The target was D-malate degradation protein R from a Methylibium species, possibly a single domain of the full protein. Its binding site combined an exposed β-strand with neighboring helices, forming a largely hydrophobic surface bordered by charged side chains.

Target sequence: MRYGTLPDSGLVARRLCSGPRIAVASPAYLRRRGTPQTPADLAGHDCLLWMLGGRANRDWRFWRGRSVRGEGEPVRVGGALCGDGSLARQWALQGRGIASKALCDVLADLEAGRLVQVLPGHRGDEVPVHALLPSREYVPARVRVVLDQLVERFADLQRRMDAWRAPR

Starting design, an 88-residue minibinder: MAKLKFELEFNGNTFEFEFNIPDKMTEEQKKVADRLFDRIIEYVLSGEDIEKGAKSINLKLLGGVDLKLEGVDDFFDKAIEEAKKLLQ

Predicted structure:
């Protein structure tokens, strides 16, 4: 996809970083409930749900390997807890279940070992961070410094995601 | 002062930011801005899978002015308190 200047705004669309959605759980949860070996095993697990269209979203989707092309494997997951993405992460850290989260959101938890990836041969959707930024050419130097710092923080996040591998 | 307006979109949520950048920034103000950027990124990334519309965050870089956040809960309160202490 190509980004360009939006009319009437002077802002330029840009993708700052992108990483996959993955399934994660704490080591304590996995010691208690076992580790799912396939997406279908999630039907018997405490999966941490979110609201979609006014309903808890139990229909998760996984792709094998690195491509999201083609049909993903749909799974109807188990679990009773439903909240927003912040609650799901906290519940996973507390050992209350398996969360489906963008890698970029849980990367620090994975690096620290507070969470581990489950189903490491699978992934969910690609989750990019897009931005509308002013052109560097048309902002004062002090603004450009701040803008460049923002862009660099996401570039560093991308490098860290690229360097990370699931423990197995 | 100069304004930096930008938007971030992540996982179906759109976040609008407006920074007011003073003509000169002290080293302390630069540290506060760095801390606020970290919190902003954390806020945007934590909101995935939330069925919500666009969120608006209005921050002024610190030169003794009020920091105001719209459309957010207490997520930034700690970062704002640290910023106020650093500028005292």
């Amino acid at each position: 996809m190509r980004y360009g200047t939006l009319p009437d705004s002077g802002l330029v669309a840009r993708r700052l970083c992108s990483g996959p959605r993955i399934a994660v759980a704490s080591p304590a949860y996995l010691r208690r409930r076992g580790t799912p070996q396939t997406p279908a095993d999630l039907a018997g697990h405490d999966c941490l749900l979110w609201m979609l269209g006014g309903r808890a979203n139990r229909d998760w989707r996984f792709w094998r390997g690195r491509s999201v092309r083609g049909e993903g494997e749909p799974v109807r997951v188990g679990g009773a807890l439903c909240g927003d993405g912040s609650l799901a992460r906290q519940w996973a850290l507390q050992g209350r279940g398996i969360a489906s989260k963008a890698l970029c959101d849980v990367l620090a938890d994975l690096e620290a070992g507070r969470l581990v990836q489950v189903l490491p041969g699978h992934r969910g959707d690609e989750v990019p961070v897009h931005a509308l930024l002013p052109s560097r050419e048309y902002v004062p130097a002090r603004v450009r410094v701040v803008l460049d710092q923002l862009v660099e923080r996401f570039a560093d996040l991308q490098r860290r995601m690229d360097a990370w591998r699931a423990p197995r | 002062m100069a304004k930096l307006k930008f938007e971030l979109e992540f996982n179906g949520n759109t976040f609008e930011f407006e920074f007011n950048i003073p003509d000169k920034m002290t080293e302390e103000q630069k540290k506060v801005a760095d801390r606020l950027f970290d919190r902003i990124i954390e806020y945007v990334l934590s909101g995935e899978d939330i069925e919500k519309g666009a969120k608006s965050i209005n921050l002024k870089l610190l030169g003794g002015v009020d920091l105001k956040l719209e459309g957010v809960d207490d997520f930034f309160d700690k970062a704002i308190e640290e910023a106020k202490k650093l500028l005292q």

The binder's first strand paired with target H130 and L132, and its second strand lay against target R142, V143 and V146. Its first helix ran past target R153 and F154 toward C104 and D105. All structures here were computed, and every outcome reflects a prediction about the interface rather than a measured affinity. Mutations always refer to the binder.

Variant 1 combined L8→R, D23→S and F37→Y, and it scored far below the starting design. No reliable bound structure emerged. Binder L8, on the first strand, had rested against target A131 and F154, a nonpolar setting probably ill suited to arginine. The variant also removed the loop carboxylate that paired with target R142 and added a hydroxyl to the helix residue lying on V146 and R153, so the cause could not be isolated.

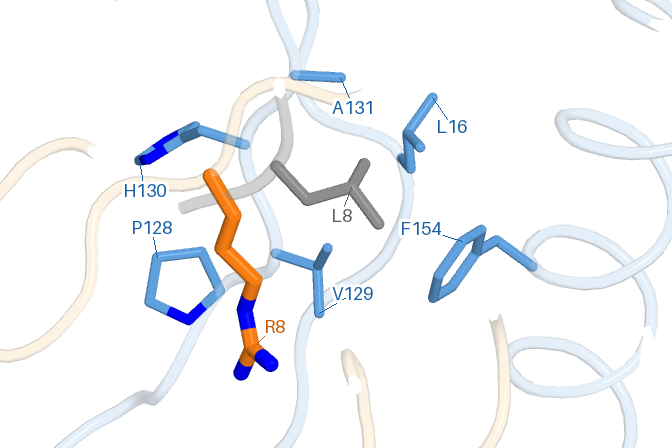
L8→R, overlaid on the earlier design's pose near target L16, A131 and F154, with the old side chain in gray, the new one in orange and target residues in blue. Here and below, any dashes link polar atoms that lie close in one sampled model; a bond that most other predictions lack is treated as absent in the text.

Variant 2, with E9→I, E28→K and F37→L, was a better predicted binder than the start. Strand position 9 kept its backbone hydrogen bond to target H130, while its side chain switched from hydrogen bonding with that histidine to packing against it. Isoleucine also favors β-strands, which may have helped. In the first helix, L37 touched target R153 where phenylalanine had also reached V146, and position 28 stayed clear of the target. All three mutations were carried forward.

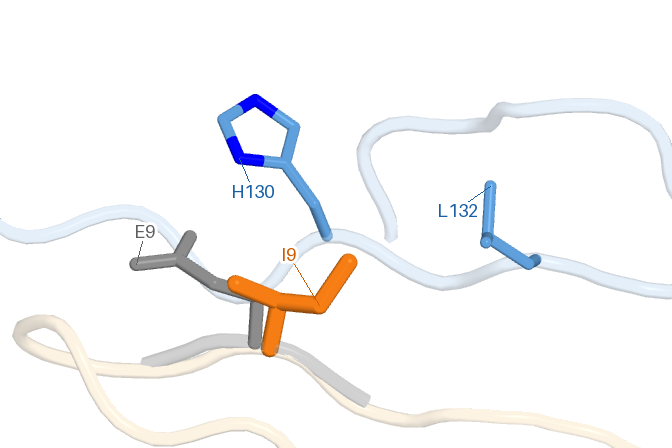
E9→I beside target H130 and L132.

Variant 3 added I21→F, I50→Y and G71→N, and computed binding went up relative to variant 2. On the second strand, F21 covered target R142, V143 and V146, as isoleucine had. Loop position 50 and position 71 in the second helix had no stable target contact before or after. Nearby, binder M25 gained packing on target R142 and D34 a hydrogen bond to Q149, so small rearrangements may have contributed. This became the best design so far, and all three mutations were kept.

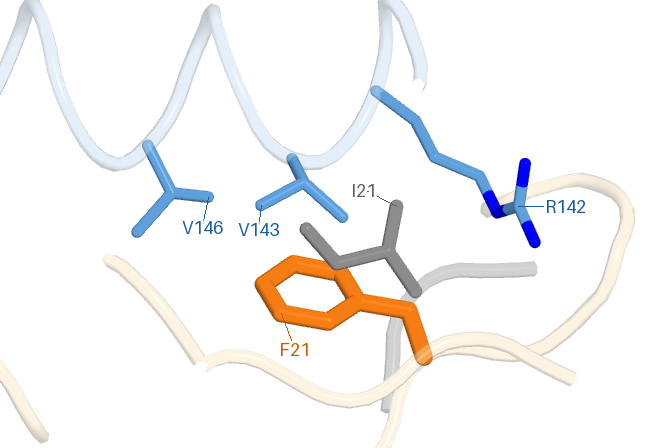
I21→F against target R142, V143 and V146.

With F21→I, L45→I and A79→Q, variant 4 scored about level with the best design so far and was not adopted. Isoleucine at 21 met the same target residues as phenylalanine, suggesting that an aromatic ring was not essential. I45, in the first helix, preserved the packing on target C104 and D105, and position 79 in the second helix lay away from the interface.

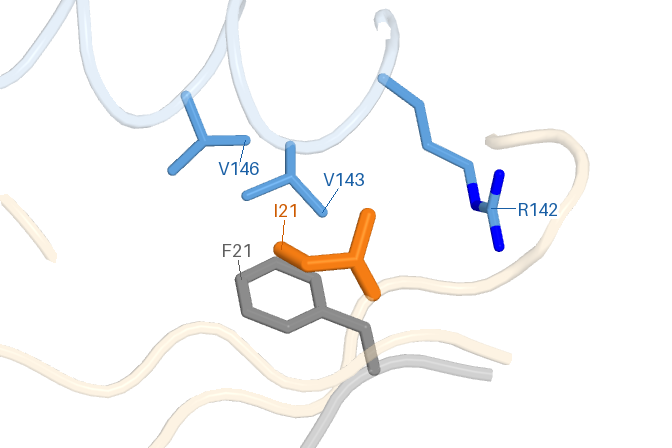
F21→I against target R142, V143 and V146.

Variant 5 carried L4→R, L8→M and D38→M and was expected to be a much weaker binder than variant 3. Arginine at strand position 4 still touched target P134 and V143 but lost L147, and it brought a charge into a hydrophobic patch. M38 lay against target R153 but could not form the aspartate's salt bridge. M8 extended its contacts to target L16 and L150, yet this wider reach did not rescue the combination.

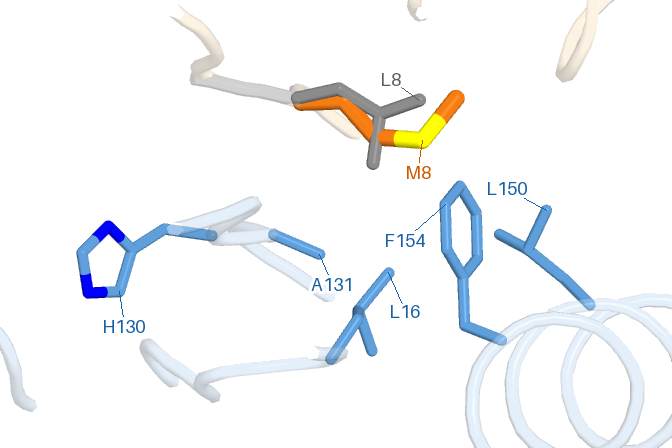
L8→M among target L16, A131, L150 and F154.

The loop mutations M1→D, Y50→P and K52→W in variant 6 left computed binding essentially unchanged, and they were not kept. Binder P50 gained packing against target W50, position 52 lost a marginal contact with target L52, and position 1 only grazed target R142 in either form. These peripheral positions appeared to contribute little.

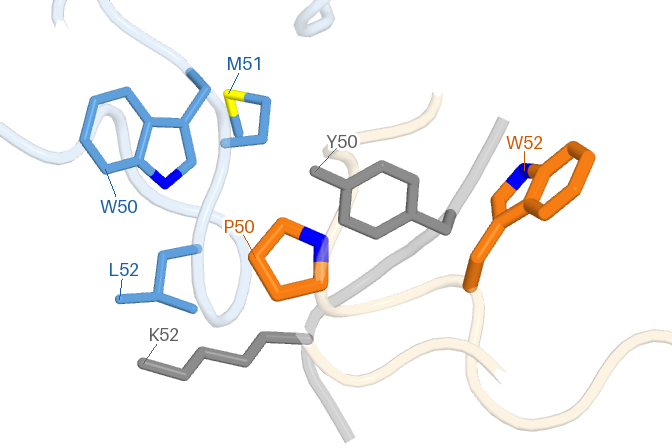
Y50→P and K52→W near target W50, M51 and L52, with the old binder overlaid on the new pose.

Variant 7 introduced E7→F, I41→W and S46→W and scored far below the best design so far. F7 retained the strand pairing with target L132 and also reached target P7 and L11. In the first helix, however, W41 touched target F154 and L157 while giving up L150 and R153, and W46 lost the backbone hydrogen bonds that serine had made to target S86 and K101. The two large rings may have unseated the helix.

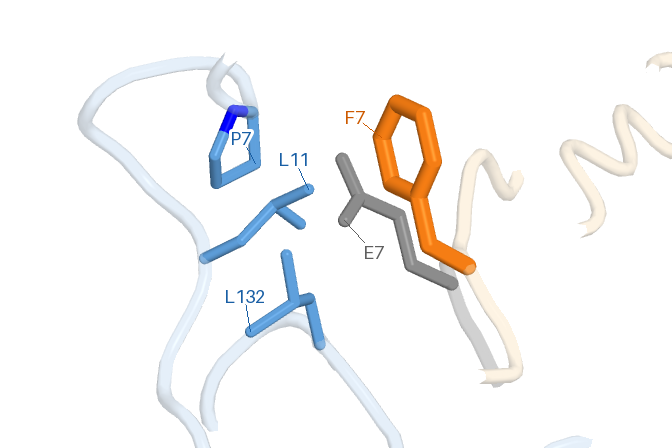
E7→F beside target P7, L11 and L132.

F6→W, L37→F and D49→F, combined in variant 8, were computed to be unfavorable. Strand residue W6 contacted target L133 and L150 just as phenylalanine had, and loop position 49 remained off the target. In the best design so far, L37 lay against target V146, Q149, L150 and R153, whereas F37 missed Q149. Binder F21, P22 and M25 also lost contact with target R142, possibly because the added bulk shifted the binder.

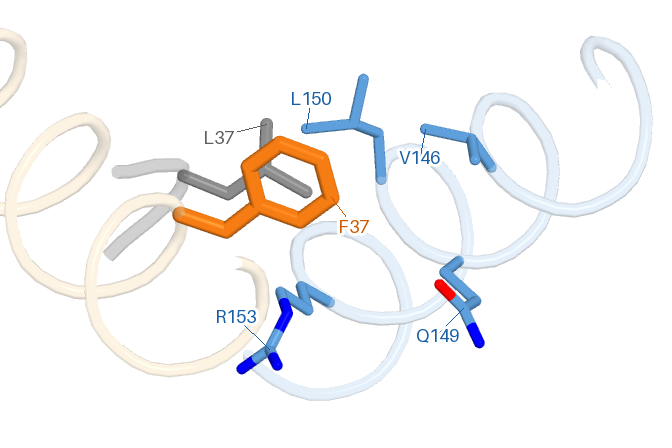
L37→F among target V146, Q149, L150 and R153.

Variant 9, bearing E7→Q, L8→W and D49→L, was a far poorer predicted binder than variant 3 and could not be placed on the target with confidence. Glutamine was a conservative change next to target L132, and position 49 had been outside the interface. The likeliest cause was therefore tryptophan crowding the space that L8 had filled against target A131 and F154.

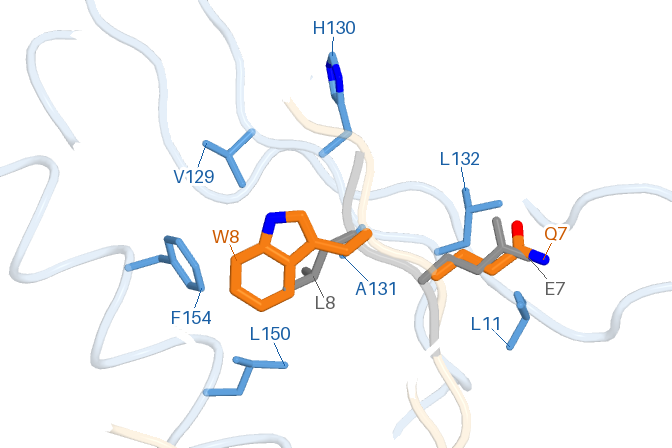
L8→W and E7→Q near target A131, L132 and F154.

In variant 10, L4→A, F21→M and K52→A together lowered computed binding. Alanine at 4 reached only target V143, losing P134 and L147, which plausibly left that hydrophobic patch underfilled. M21 kept contact with target R142, V143 and V146, and A52 gave up only a faint loop contact. Binder hydrogen bonds to target Q149 and K101 also disappeared.

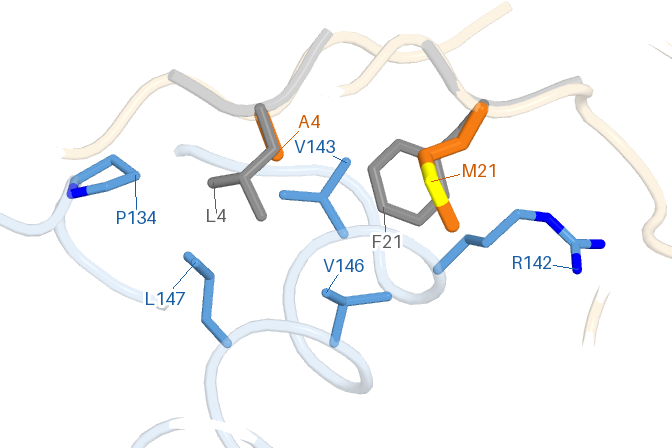
F21→M and L4→A near target P134, R142, V143, V146 and L147.

Variant 11 contained F21→A, L37→F and E51→D and scored below the best design so far. A21 retained target V143 but was too short for R142 and V146, and binder P22 and M25 lost R142 as well. F37 this time met the same target residues as leucine, and loop position 51 remained marginal. Reduced coverage at position 21 was the most visible explanation, although the ring at 37 may also have mattered.

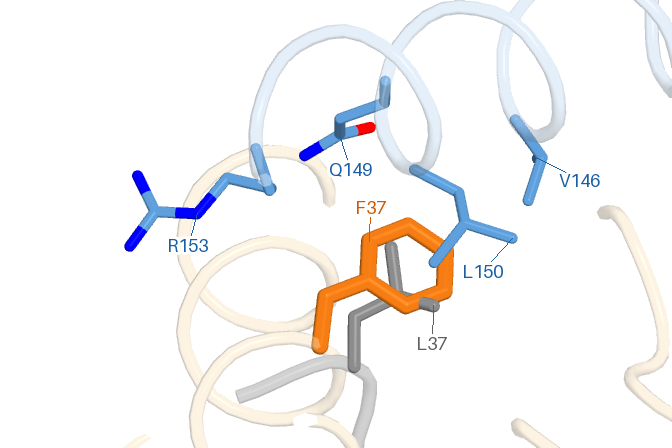
L37→F beside target V146, Q149, L150 and R153.

Computed binding fell sharply in variant 12, which had F6→Q, F21→M and D49→H. Glutamine at 6 formed a hydrogen bond to the backbone of target L132 but abandoned the packing on L133 and L150. M21 now touched only target V146. H49 gained contacts with target W50 and the S100 backbone, but these additions apparently could not replace the hydrophobic packing lost from the strands.

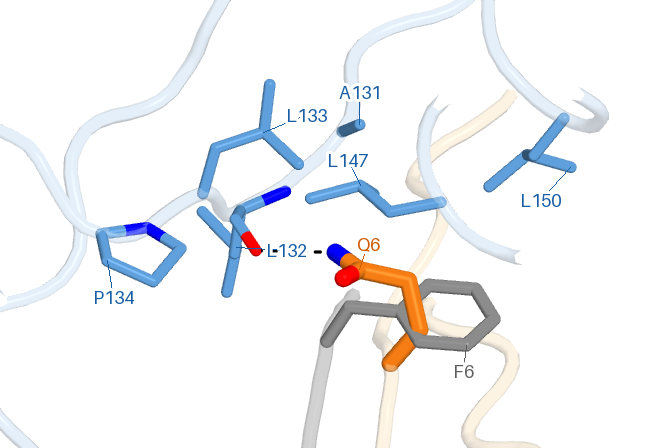
F6→Q near target L132, L133 and L150.

Variant 13 brought together L8→E, D34→V and L37→Y and was expected to be a much weaker binder than variant 3. It yielded no dependable complex. Like arginine before it, glutamate placed a charge at the position facing target A131 and F154. In the first helix, valine removed the side chain that formed a salt bridge with target R153 and a hydrogen bond with Q149, while tyrosine added bulk and polarity at 37. Any of these could have contributed.

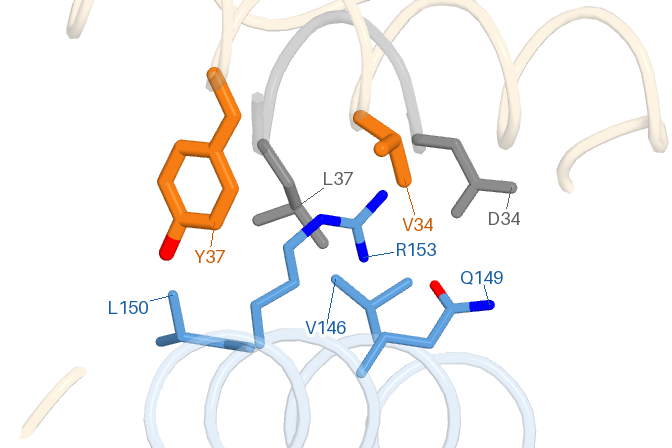
L37→Y and D34→V, overlaid on the earlier design's pose near target V146, Q149, L150 and R153.

The set L37→F, S46→D and Y50→I made variant 14 a poorer predicted binder than the best design so far. F37 kept target V146 and R153 but lost Q149 and L150. D46 traded serine's backbone hydrogen bonds for a hydrogen bond to target S86 and a salt bridge with R89, but it sat near the like charge of D105. Position 50 stayed off the target. Every variant that restored F37 had now scored lower, which suggested a preference for leucine, although that mutation was never tested alone.

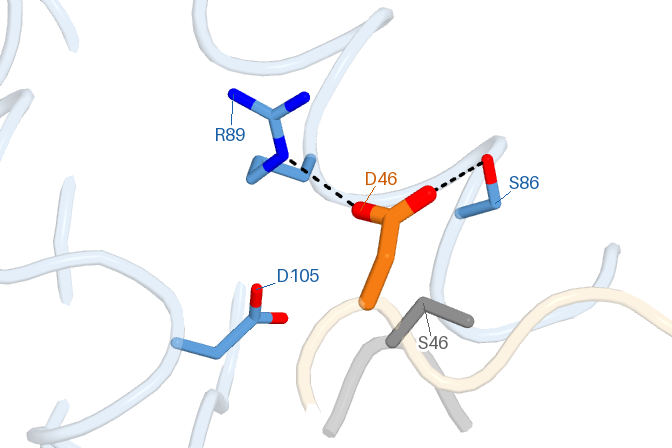
S46→D among target S86, R89 and D105.

Variant 15 altered the first strand with E7→Q, I9→V and F10→L, and it scored about the same as variant 3, which was retained. Q7 and V9 preserved both backbone pairing and packing with target L132 and H130, respectively. L10 held target V127 and V129 but no longer reached A102 and C104, a loss that seemed tolerable. The result also made E7→Q an unlikely cause of the drop in variant 9.

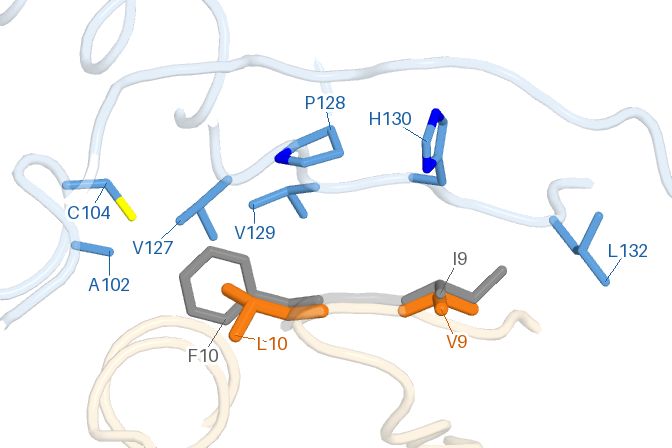
F10→L and I9→V near target A102, C104, V127, V129 and H130.

F21→I, D34→S and L45→I were computed to be roughly neutral in variant 16 and were not carried forward. I21 kept target R142 and V143, while binder L4 picked up V146. I45 again packed on target C104 and D105. S34 lost the salt bridge to target R153 and the bond to Q149 but still hydrogen bonded with R153, suggesting that a small polar residue could suffice there.

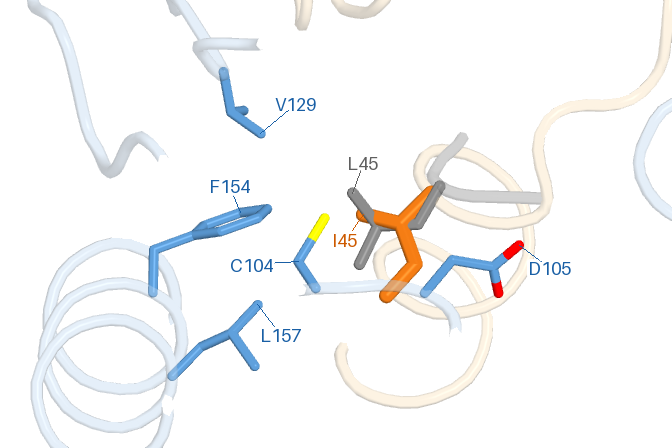
L45→I near target C104, D105, V129, F154 and L157.

Variant 17, with E7→V, I9→E and L37→A, scored below the best design so far. V7 maintained the contacts with target L132. E9 kept its backbone bond to target H130 but no longer packed against it, and A37 touched only target L150, losing V146, Q149 and R153. Binder L4 also slipped off target V143 and L147. Thinner packing at positions 9 and 37 probably contributed, though their effects could not be separated.

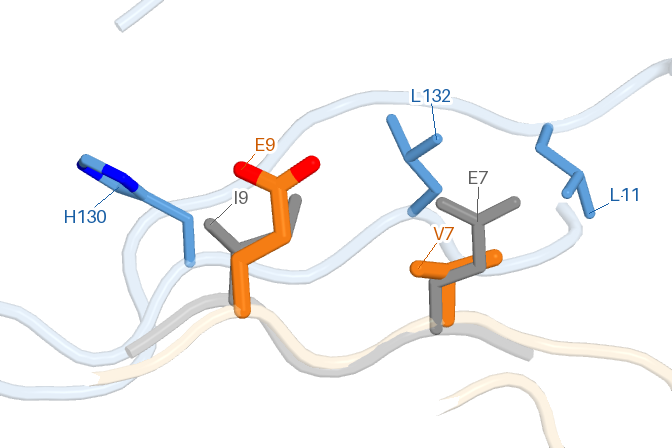
I9→E and E7→V beside target L11, H130 and L132.

For variant 18, comprising K5→S, E7→D and S46→R, computed binding was about unchanged, and variant 3 was retained. Strand position 5 only brushed the target in either form, and D7 kept the pairing with target L132. R46 lost serine's backbone bonds but formed a salt bridge and a hydrogen bond with target D105, while lying against the positively charged R89. These gains and costs may have offset one another.

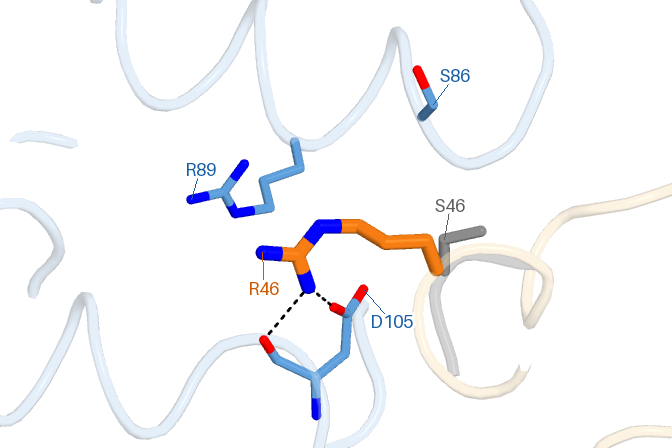
S46→R among target S86, R89 and D105.

The best design overall was variant 3, which scored above the start and had a confidently predicted interface. It carried E9→I, I21→F, E28→K, F37→L, I50→Y and G71→N.

Final design: MAKLKFELIFNGNTFEFEFNFPDKMTEKQKKVADRLLDRIIEYVLSGEDYEKGAKSINLKLLGGVDLKLENVDDFFDKAIEEAKKLLQ

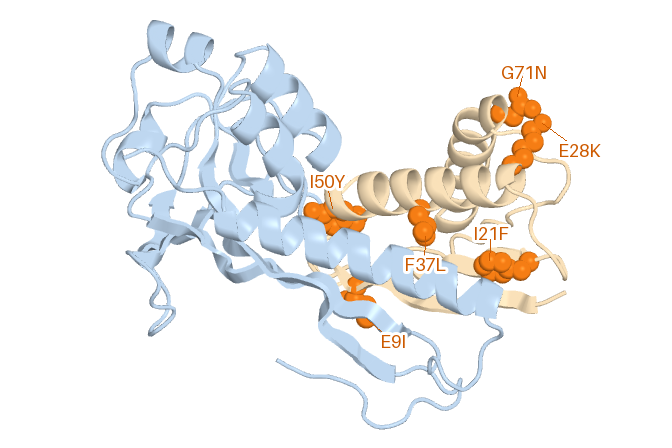
The final complex, with the target in pale blue, the binder in pale orange and the side chains that differ from the start as orange spheres.

Because mutations were tested in groups, the preferences at individual positions remained inferences. The predictions favored a binder strand paired through its backbone with target H130 and L132 and anchored by hydrophobic side chains: L4 on target P134, V143 and L147, F6 on L133 and L150, and L8 on A131 and F154. Isoleucine or valine suited position 9, and phenylalanine or leucine suited position 10. Position 7 accepted glutamate, glutamine or aspartate.

Along the target helix bearing R142 and R153, the predictions favored phenylalanine or isoleucine at binder position 21, leucine at 37 and isoleucine at 41. Polar partners for those arginines completed the interface, namely D23, D38 and either aspartate or serine at 34. Near target D105, leucine or isoleucine served at binder position 45 and serine or arginine at 46.

The changes to avoid, on these predictions, were any of the tested replacements for L8, charged or polar residues at 4 and 6, and alanine at 4, 21 or 37. Aromatic rings at 37 and tryptophan at 6, 41 or 46 also appeared only in lower-scoring variants once leucine occupied 37. New peripheral contacts did not make up for lost packing at the center of the site.